Target, shikimate kinase from Betaproteobacteria (possibly one domain of it): MPNIQLVGIFIVSKQNNIFLIGLMGAGKTTIGKQLSQRLGKTFYDTDHEVEKRTGVKVSVIFELEGEAGFRKREAGVIKDLALLDDIVLATGGGAVLSEANRQVLQNNGHVIYLRAAVDDLWKRMRWDKQRPLLQNVDIRATLEALYTERHPLYTETANLIVDTGRHPAAVLINQIKKAYLKR
Binder, the starting 72-residue minibinder: DEVEDRKFGLNEMMRDIGYVQRATLRRKLKIARGDDPDSDDDAPEVKAELAEFSKAFAKLFVAVMDEFVREN

Folding the sequences together gives this model.
Amino acid sequence: MPNIQLVGIFIVSKQNNIFLIGLMGAGKTTIGKQLSQRLGKTFYDTDHEVEKRTGVKVSVIFELEGEAGFRKREAGVIKDLALLDDIVLATGGGAVLSEANRQVLQNNGHVIYLRAAVDDLWKRMRWDKQRPLLQNVDIRATLEALYTERHPLYTETANLIVDTGRHPAAVLINQIKKAYLKR
Amino acid sequence: DEVEDRKFGLNEMMRDIGYVQRATLRRKLKIARGDDPDSDDDAPEVKAELAEFSKAFAKLFVAVMDEFVREN
Repeated sequence: MPNIQLVGIFIVSKQNNIFLIGLMGAGKTTIGKQLSQRLGKTFYDTDHEVEKRTGVKVSVIFELEGEAGFRKREAGVIKDLALLDDIVLATGGGAVLSEANRQVLQNNGHVIYLRAAVDDLWKRMRWDKQRPLLQNVDIRATLEALYTERHPLYTETANLIVDTGRHPAAVLINQIKKAYLKR
Repeated sequence: DEVEDRKFGLNEMMRDIGYVQRATLRRKLKIARGDDPDSDDDAPEVKAELAEFSKAFAKLFVAVMDEFVREN
């Protein structure tokens, strides 16, 4: 058998990956899917991947394992996916809470912070028809708390910060693509 | 599309609301007991209260996601 295992000549650079970070509602899925299509990359979402691997919904994981259990599964997904080539990964908003996750993302791809103002995130959540069930939950206060905690982490982790409330998605995709190709 | 994007966003939001509220409750319970709120160890009483919260919130989480699916 020839040394076909030595086809390391074809090792694809892990630096071809794009990782999207930011709070929920910032457009990680919409922008991530469109970006992956434009660049010929495979799209992944960490929460969806956790559900695929466990066979259960995140609500079940929340009940049974608490946050620490979920964060451990999330970190495993990020580590595994970062080893792939040519992906766009939309990370859950809390992925940056782990220093290990931040390092994995920074070491294996181009990290883009999709930044949205709390007011914009709040407005996007308002057309959620789940308002009657959530009337005893202060969504605005929760968004403010999440922003305060995570914004510094998103900022220090990102190679590029993109404000999503100012431009149509197509404009943002073109800006991201241009910056990515110059990197 | 936008419906799927909103589903993912809602799922992520419910998860994060749950963890923020659970962490807030945990801290409140530990302070009230005189425990160290920053330690990783929780008294059995604190664990029991957090389990009750998690069970109740998971029901709300499922109800919210079911309502979204039903309407879309």

Shikimate kinase is an enzyme of the pathway that makes aromatic amino acids. No measured affinities support the outcomes below; they and the structures alike are computed predictions.

The binder meets the target with two helices. At the start, its first helix carries most of the charged contacts: E4 pairs with the target's K33, E12 with K28, R15 with D47, and D16 with R71 and R150. E12 also hydrogen-bonds to the backbone of the target's G93. Between these lie greasier contacts: M13 on M24, M125, I139 and L143; M14 on L134; I17 on V137; and Y19 on F62 and F70. The second helix adds F57 on F62, F61 on V58 and S59, and V64 on L133 and L134. The target therefore offers a mixed surface, with basic and acidic side chains set among hydrophobic patches.

Each step below changes the working design, meaning the best design so far. A mutation is carried forward only if the step improves on it.

Step 1: R6Q + E71N

Q: R6 sits in the binder's first helix and E71 near the end of its second. Both are charged, and both become neutral and polar. Does binding change?

A: Hardly at all: the pair is predicted to leave binding about where it was, so neither mutation is kept. R6 has no steady partner at the start, while Q6 rests on the target's W127. E71 lies against K129, and N71 loses that contact. A few neighboring contacts go too, among them V20 on L146. A small gain and some small losses may roughly cancel.

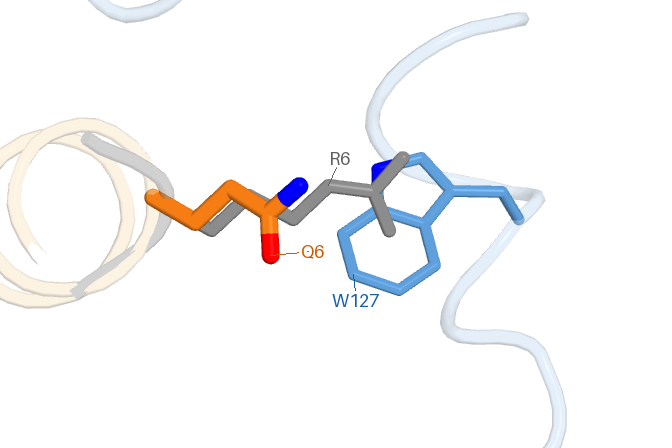
Close-up of R6Q beside the target's W127, with the old side chain in gray, the new one in orange and the target in blue. Throughout, dashed lines are the polar contacts of just the one model drawn; the description keeps to bonds found in a majority of the models.

Step 2: R15P + Y19F

Q: Both positions are in the first helix. One mutation swaps a long basic side chain for proline; the other removes only the hydroxyl of a tyrosine. What happens to the working design?

A: This version is a poorer predicted binder, and the starting sequence stays in place. R15 pairs with the target's D47 and packs on V58 and F70, though it also sits near the like-charged R71. P15 keeps only a slight touch on F62. F19 still packs on F62 and E67, but the hydrogen bond from Y19 to the backbone of G66 is gone. Losing polar partners at both positions may explain the drop, but the step cannot say which mutation matters more.

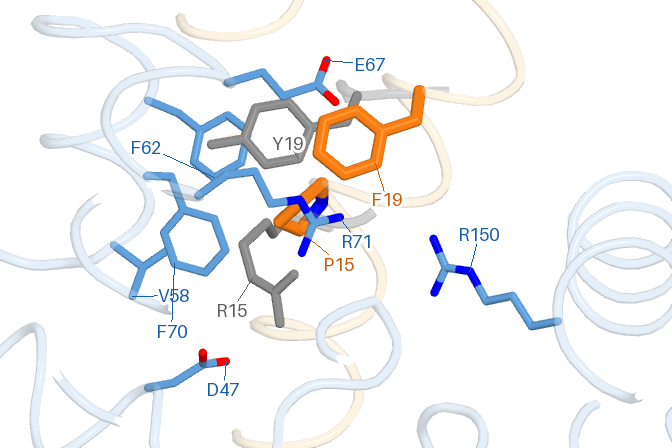
Close-up of R15P and Y19F with the target's D47, V58, F62, E67, F70, R71 and R150.

Step 3: E12R

Q: E12 is an acidic residue in the middle of the first helix. What if its charge is reversed?

A: E12R is expected to reduce affinity, and E12 is retained. The glutamate pairs with the target's K28, hydrogen-bonds to the backbone of G93 and packs on M24 and G92. The arginine finds new partners, a salt bridge with D45 and a hydrogen bond to T29, yet it now sits close to K28 with the same charge. Repulsion there is a likely part of the cost. D16 also loses its salt bridge with R71.

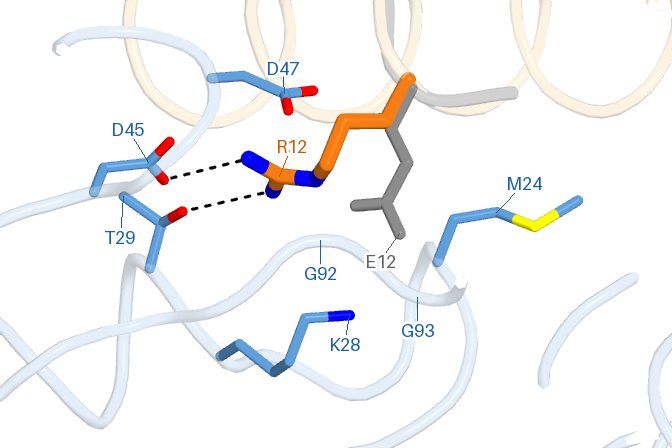
Close-up of E12R with the target's M24, K28, T29, D45, D47, G92 and G93.

Step 4: K47A + A58G

Q: Both mutations are in the second helix, and both make a side chain smaller. Can trimming alter binding?

A: It can, and by a wide margin: the double mutant is a far better predicted binder and becomes the working design. The local contacts do not explain this. Residue 47 touches nothing on the target before or after, and A58, which packs on E63, gives way to a glycine that only grazes it. What changes is the pose as a whole. D5 now pairs with the target's K33 in place of E4, K7 pairs with E51, and F8 packs on D47. Those new contacts may contribute to the gain, but it belongs to the pair, since neither mutation is tried alone.

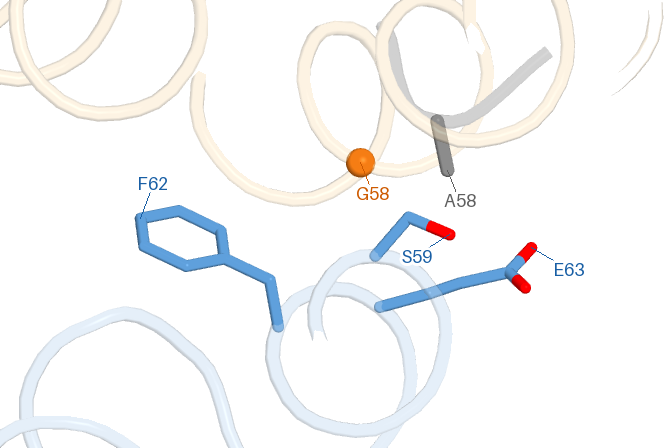
Close-up of A58G with the target's S59, F62 and E63.

Step 5: M14P + E67Q

Q: M14 is a hydrophobic residue in the first helix, and E67 an acidic one in the second. How does the working design take a proline at one and a neutral amide at the other?

A: Badly: the change is predicted to weaken binding greatly, and both mutations are dropped. M14 packs on the target's L134, while P14 has no steady contact. E67, which in the new pose pairs with R131, becomes a glutamine that only brushes P132 and L133. The contacts of D5 with K33, K7 with E51 and F8 with D47 disappear as well. Proline tends to disrupt helices, which could account for such a broad loss, though the share of each mutation stays unknown.

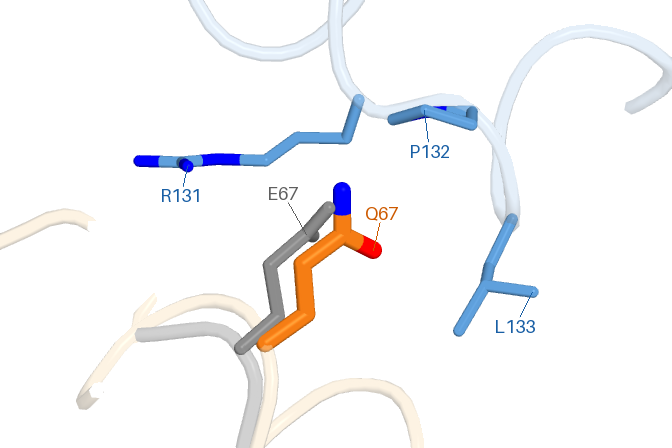
Close-up of E67Q with the target's R131, P132 and L133.

Step 6: R15Q

Q: Position 15 comes up again, now alone. Glutamine is still long and polar, but carries no charge. Is that enough?

A: Yes, R15Q is a better predicted binder, and it joins K47A and A58G in the working design. The arginine's salt bridge with the target's D47 becomes a hydrogen bond to the same residue, and the packing on F62 and F70 survives. What disappears is the like charge near R71. Relief from that repulsion probably outweighs the weaker link to D47.

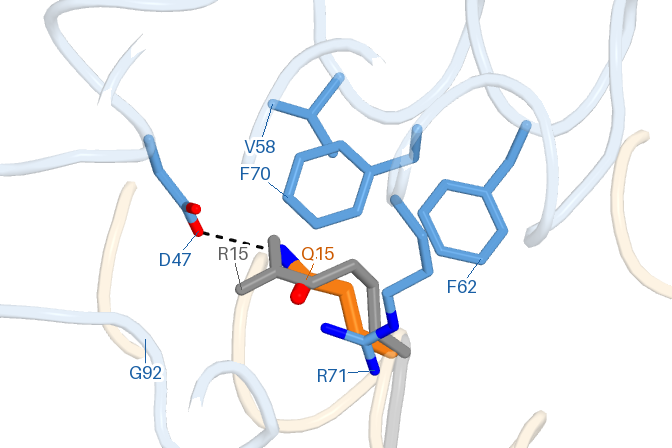
Close-up of R15Q with the target's D47, V58, F62, F70, R71 and G92.

Step 7: I17V + K59H

Q: I17, in the first helix, loses one carbon; K59, in the second, becomes an aromatic ring that can still hydrogen-bond. Do such modest changes register?

A: Not noticeably. Predicted affinity holds about level, and the working design is unchanged. I17 packs on the target's V137 and I139, and the shorter valine keeps only V137. K59 merely skims E63, whereas H59 packs on it and forms a hydrogen bond. The lost and gained contacts may offset each other.

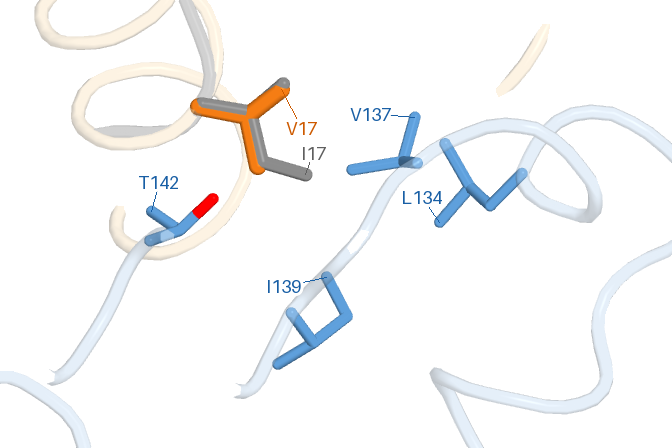
Close-up of I17V with the target's L134, V137, I139 and T142.

Step 8: F61L + D66N

Q: Both residues are in the second helix. Can leucine stand in for phenylalanine while a nearby aspartate loses its charge?

A: The combination is a poorer predicted binder, so F61 and D66 remain. F61 packs on the target's V58, S59 and F62; L61 keeps the last two but lets go of V58. D66 has only a faint contact with K57, and N66 has none. Nearby, V62 loses V60 and V64 loses L134, while L60 gains L133. Leucine lacks the broad aromatic face of phenylalanine, which may be part of the cost, but the two mutations are not separated.

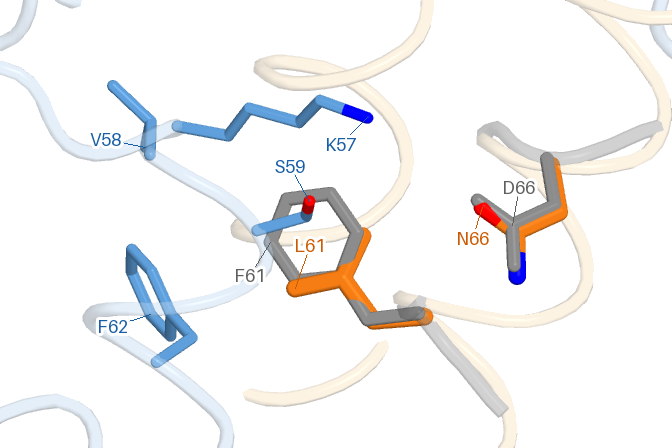
Close-up of F61L and D66N with the target's K57, V58, S59 and F62.

Step 9: Q15M + E67P

Q: Would a greasy side chain at 15 suit the aromatic residues nearby, with proline placed at 67 in the second helix?

A: Together they are expected to reduce affinity, and Q15 and E67 stay. M15 does pack on the target's V58, F62 and F70, but it gives up the hydrogen bond that Q15 makes to D47. P67 cannot replace the salt bridge of E67 with R131, and E71 loses its own salt bridge with that arginine. The lost polar and charged contacts plausibly cost more than the extra packing returns, with the blame shared between two mutations.

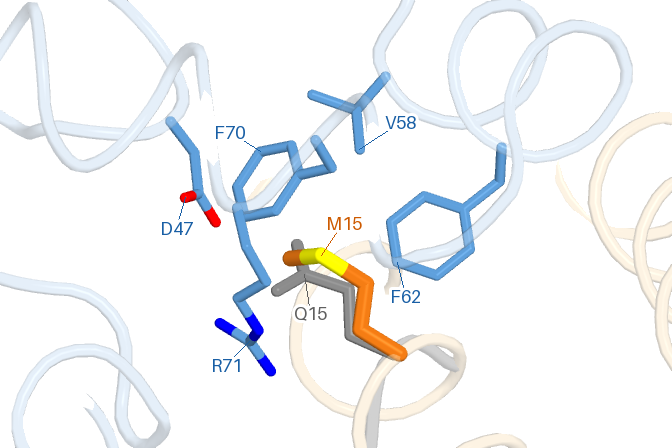
Close-up of Q15M with the target's D47, V58, F62, F70 and R71.

Step 10: T24S

Q: T24 lies further along the first helix. What does removing its methyl group do?

A: Nothing that shows: the prediction puts T24S level with the working design, which keeps its threonine. Neither side chain has a steady contact with the target, so a neutral result is unsurprising.

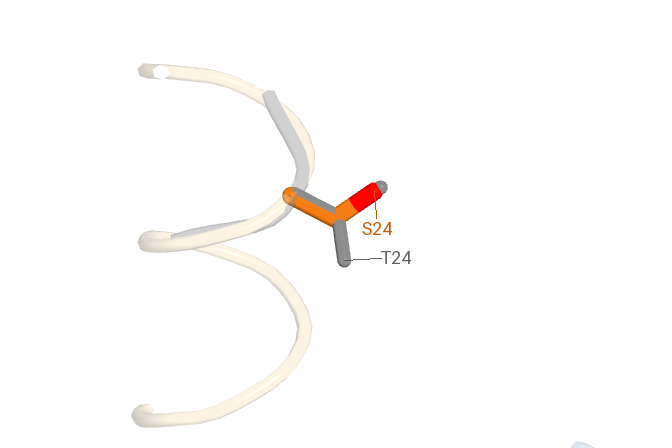
Close-up of T24S, with no target residue close enough to be drawn.

Step 11: E4N

Q: E4 is near the start of the first helix. Does its negative charge still count in the current pose?

A: Apparently very little, since E4N is predicted to bind about as well as the working design. It is not adopted. Since the pose shifted, E4 has only a marginal contact with the target's H48, and N4 has the same. With D5 now holding K33, the charge at position 4 probably has little left to do.

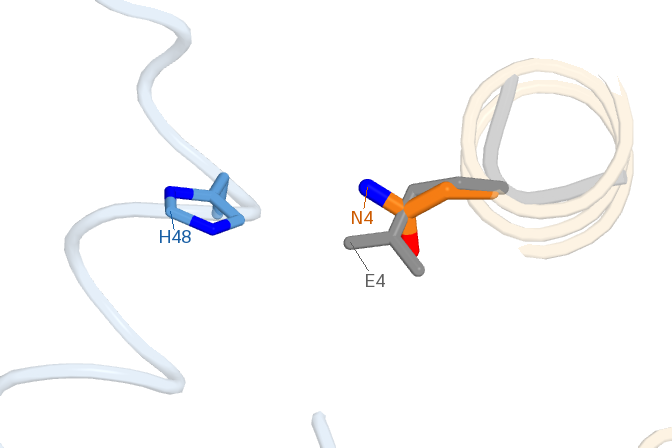
Close-up of E4N with the target's H48.

Step 12: M13L + G58P

Q: One mutation trades a flexible hydrophobic residue in the first helix for a branched one; the other puts proline where the second helix has glycine. Does the interface tolerate both?

A: No, this is a much poorer predicted binder, and M13 and G58 are kept. M13 packs on the target's M24, M125 and D128, but L13 reaches only M24. P58 actually packs more firmly on S59 and F62 than the glycine does, so local contact at 58 does not explain the fall. Strain from proline within the helix is one possible cause; the lost methionine contacts are another part of the picture.

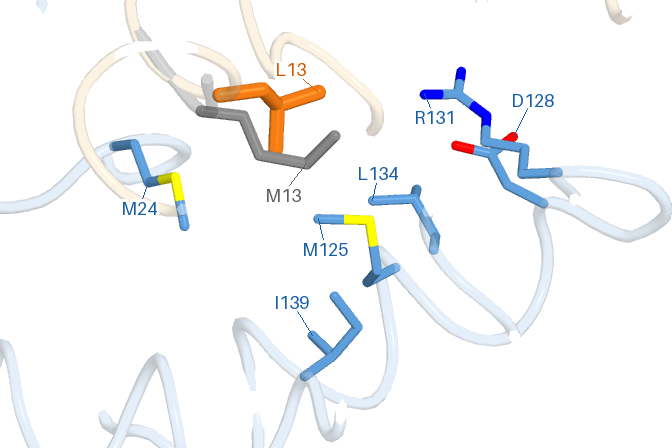
Close-up of M13L with the target's M24, M125, D128, R131, L134 and I139.

Step 13: F8S + Q21H

Q: F8 is a large aromatic residue near the start of the first helix, and Q21 is a polar one further along. What follows when the first shrinks to serine and the second becomes histidine?

A: Predicted binding stays about the same, and neither mutation is taken up. That is striking, because F8 packs on the target's D47, H48 and E51 while S8 touches nothing steadily. The salt bridge of K7 with E51 goes too. H21 adds only a slight touch on T142, though Y19 gains E67 and N11 gains V58. The contacts do not clearly show why so much can be lost at so little cost.

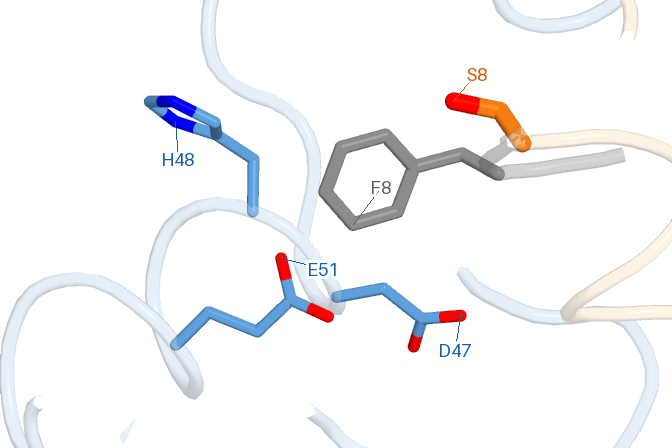
Close-up of F8S with the target's D47, H48 and E51.

Step 14: D16L + Y19S

Q: Both positions are in the first helix. An acid becomes hydrophobic, and a tyrosine is cut down to a small polar residue. How does the working design respond?

A: The pair is predicted to weaken binding severely, so D16 and Y19 stay. L16 still packs on the target's M24 and L146, but the salt bridge of D16 with R150 is lost. Y19 packs on L97 and E149 and hydrogen-bonds to E149; S19 barely meets E67. Losing a charge pair and an aromatic contact together could well explain the size of the drop, though not how it divides.

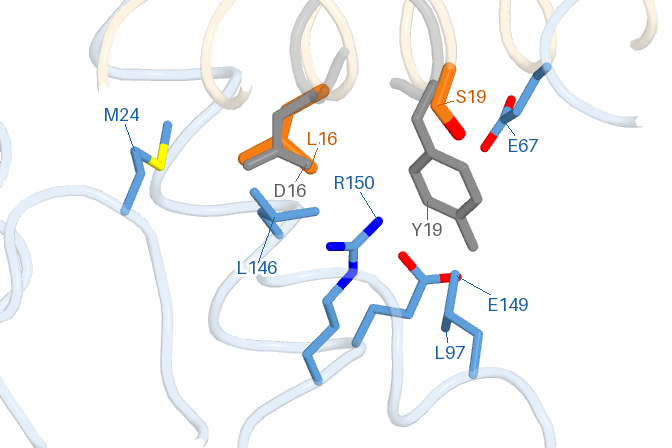
Close-up of D16L and Y19S with the target's M24, E67, L97, L146, E149 and R150.

Step 15: M14K

Q: Position 14 returns, this time alone. Can a long side chain with a positive charge replace methionine?

A: M14K is a far poorer predicted binder, and M14 is kept. The methionine packs on the target's L134. With lysine, the model no longer settles on a dependable placement, so no new contacts can be read from it. A charge facing a hydrophobic leucine is a plausible reason.

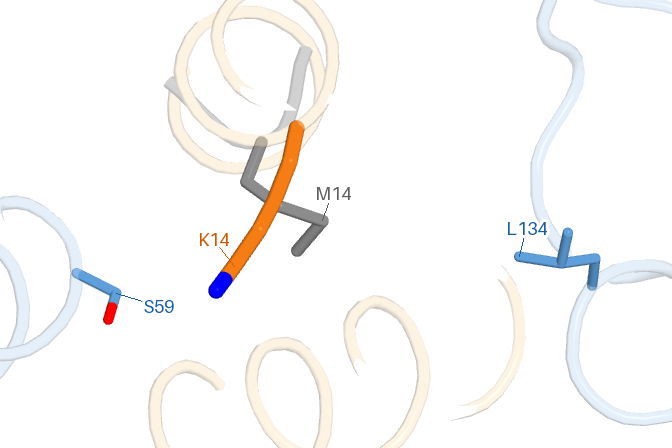
Close-up of M14K with the target's S59 and L134.

The best design overall is the one reached at step 6, which carries K47A, A58G and R15Q and is a far better predicted binder than the start: DEVEDRKFGLNEMMQDIGYVQRATLRRKLKIARGDDPDSDDDAPEVAAELAEFSKAFGKLFVAVMDEFVREN

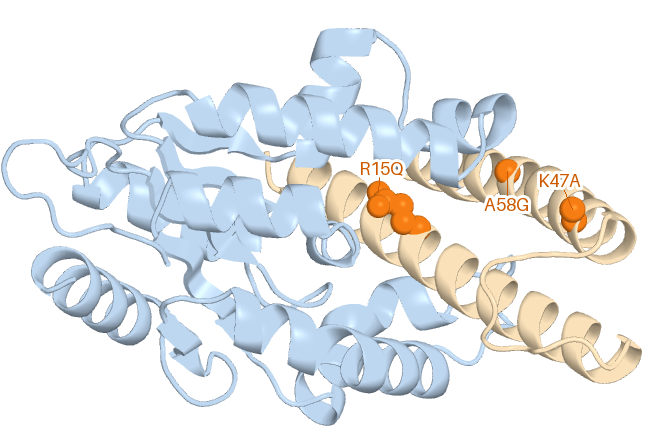
The whole final complex, with the target in pale blue, the binder in pale orange and the side chains that differ from the start as orange spheres.

What this target wants from a binder

The predictions favor a first helix that alternates charge and grease. The clearest evidence comes from mutations tried alone. Position 12 wants an acid, to meet the target's K28 and the backbone of G93; a basic residue there should be avoided. Position 14 wants an uncharged hydrophobic side chain against L134. Position 15 does best with a neutral, polar glutamine, which keeps D47 and F62 in reach without crowding R71 with a like charge.

Other lessons are less certain because mutations came together. Keeping an acid at 16 for R150 and tyrosine at 19 for L97 and E149 looks wise, as does methionine at 13. In the second helix, phenylalanine at 61 and glutamate at 67, facing R131, are favored. Small residues at 47 and 58 accompany the largest gain, but through a shifted pose that the contacts do not explain. Proline fares poorly in every combination that includes it.

Some positions look forgiving: 4 and 24 when changed alone, and 8 and 17 when changed with a partner. A visible contact, then, is not always one that the predicted binding depends on.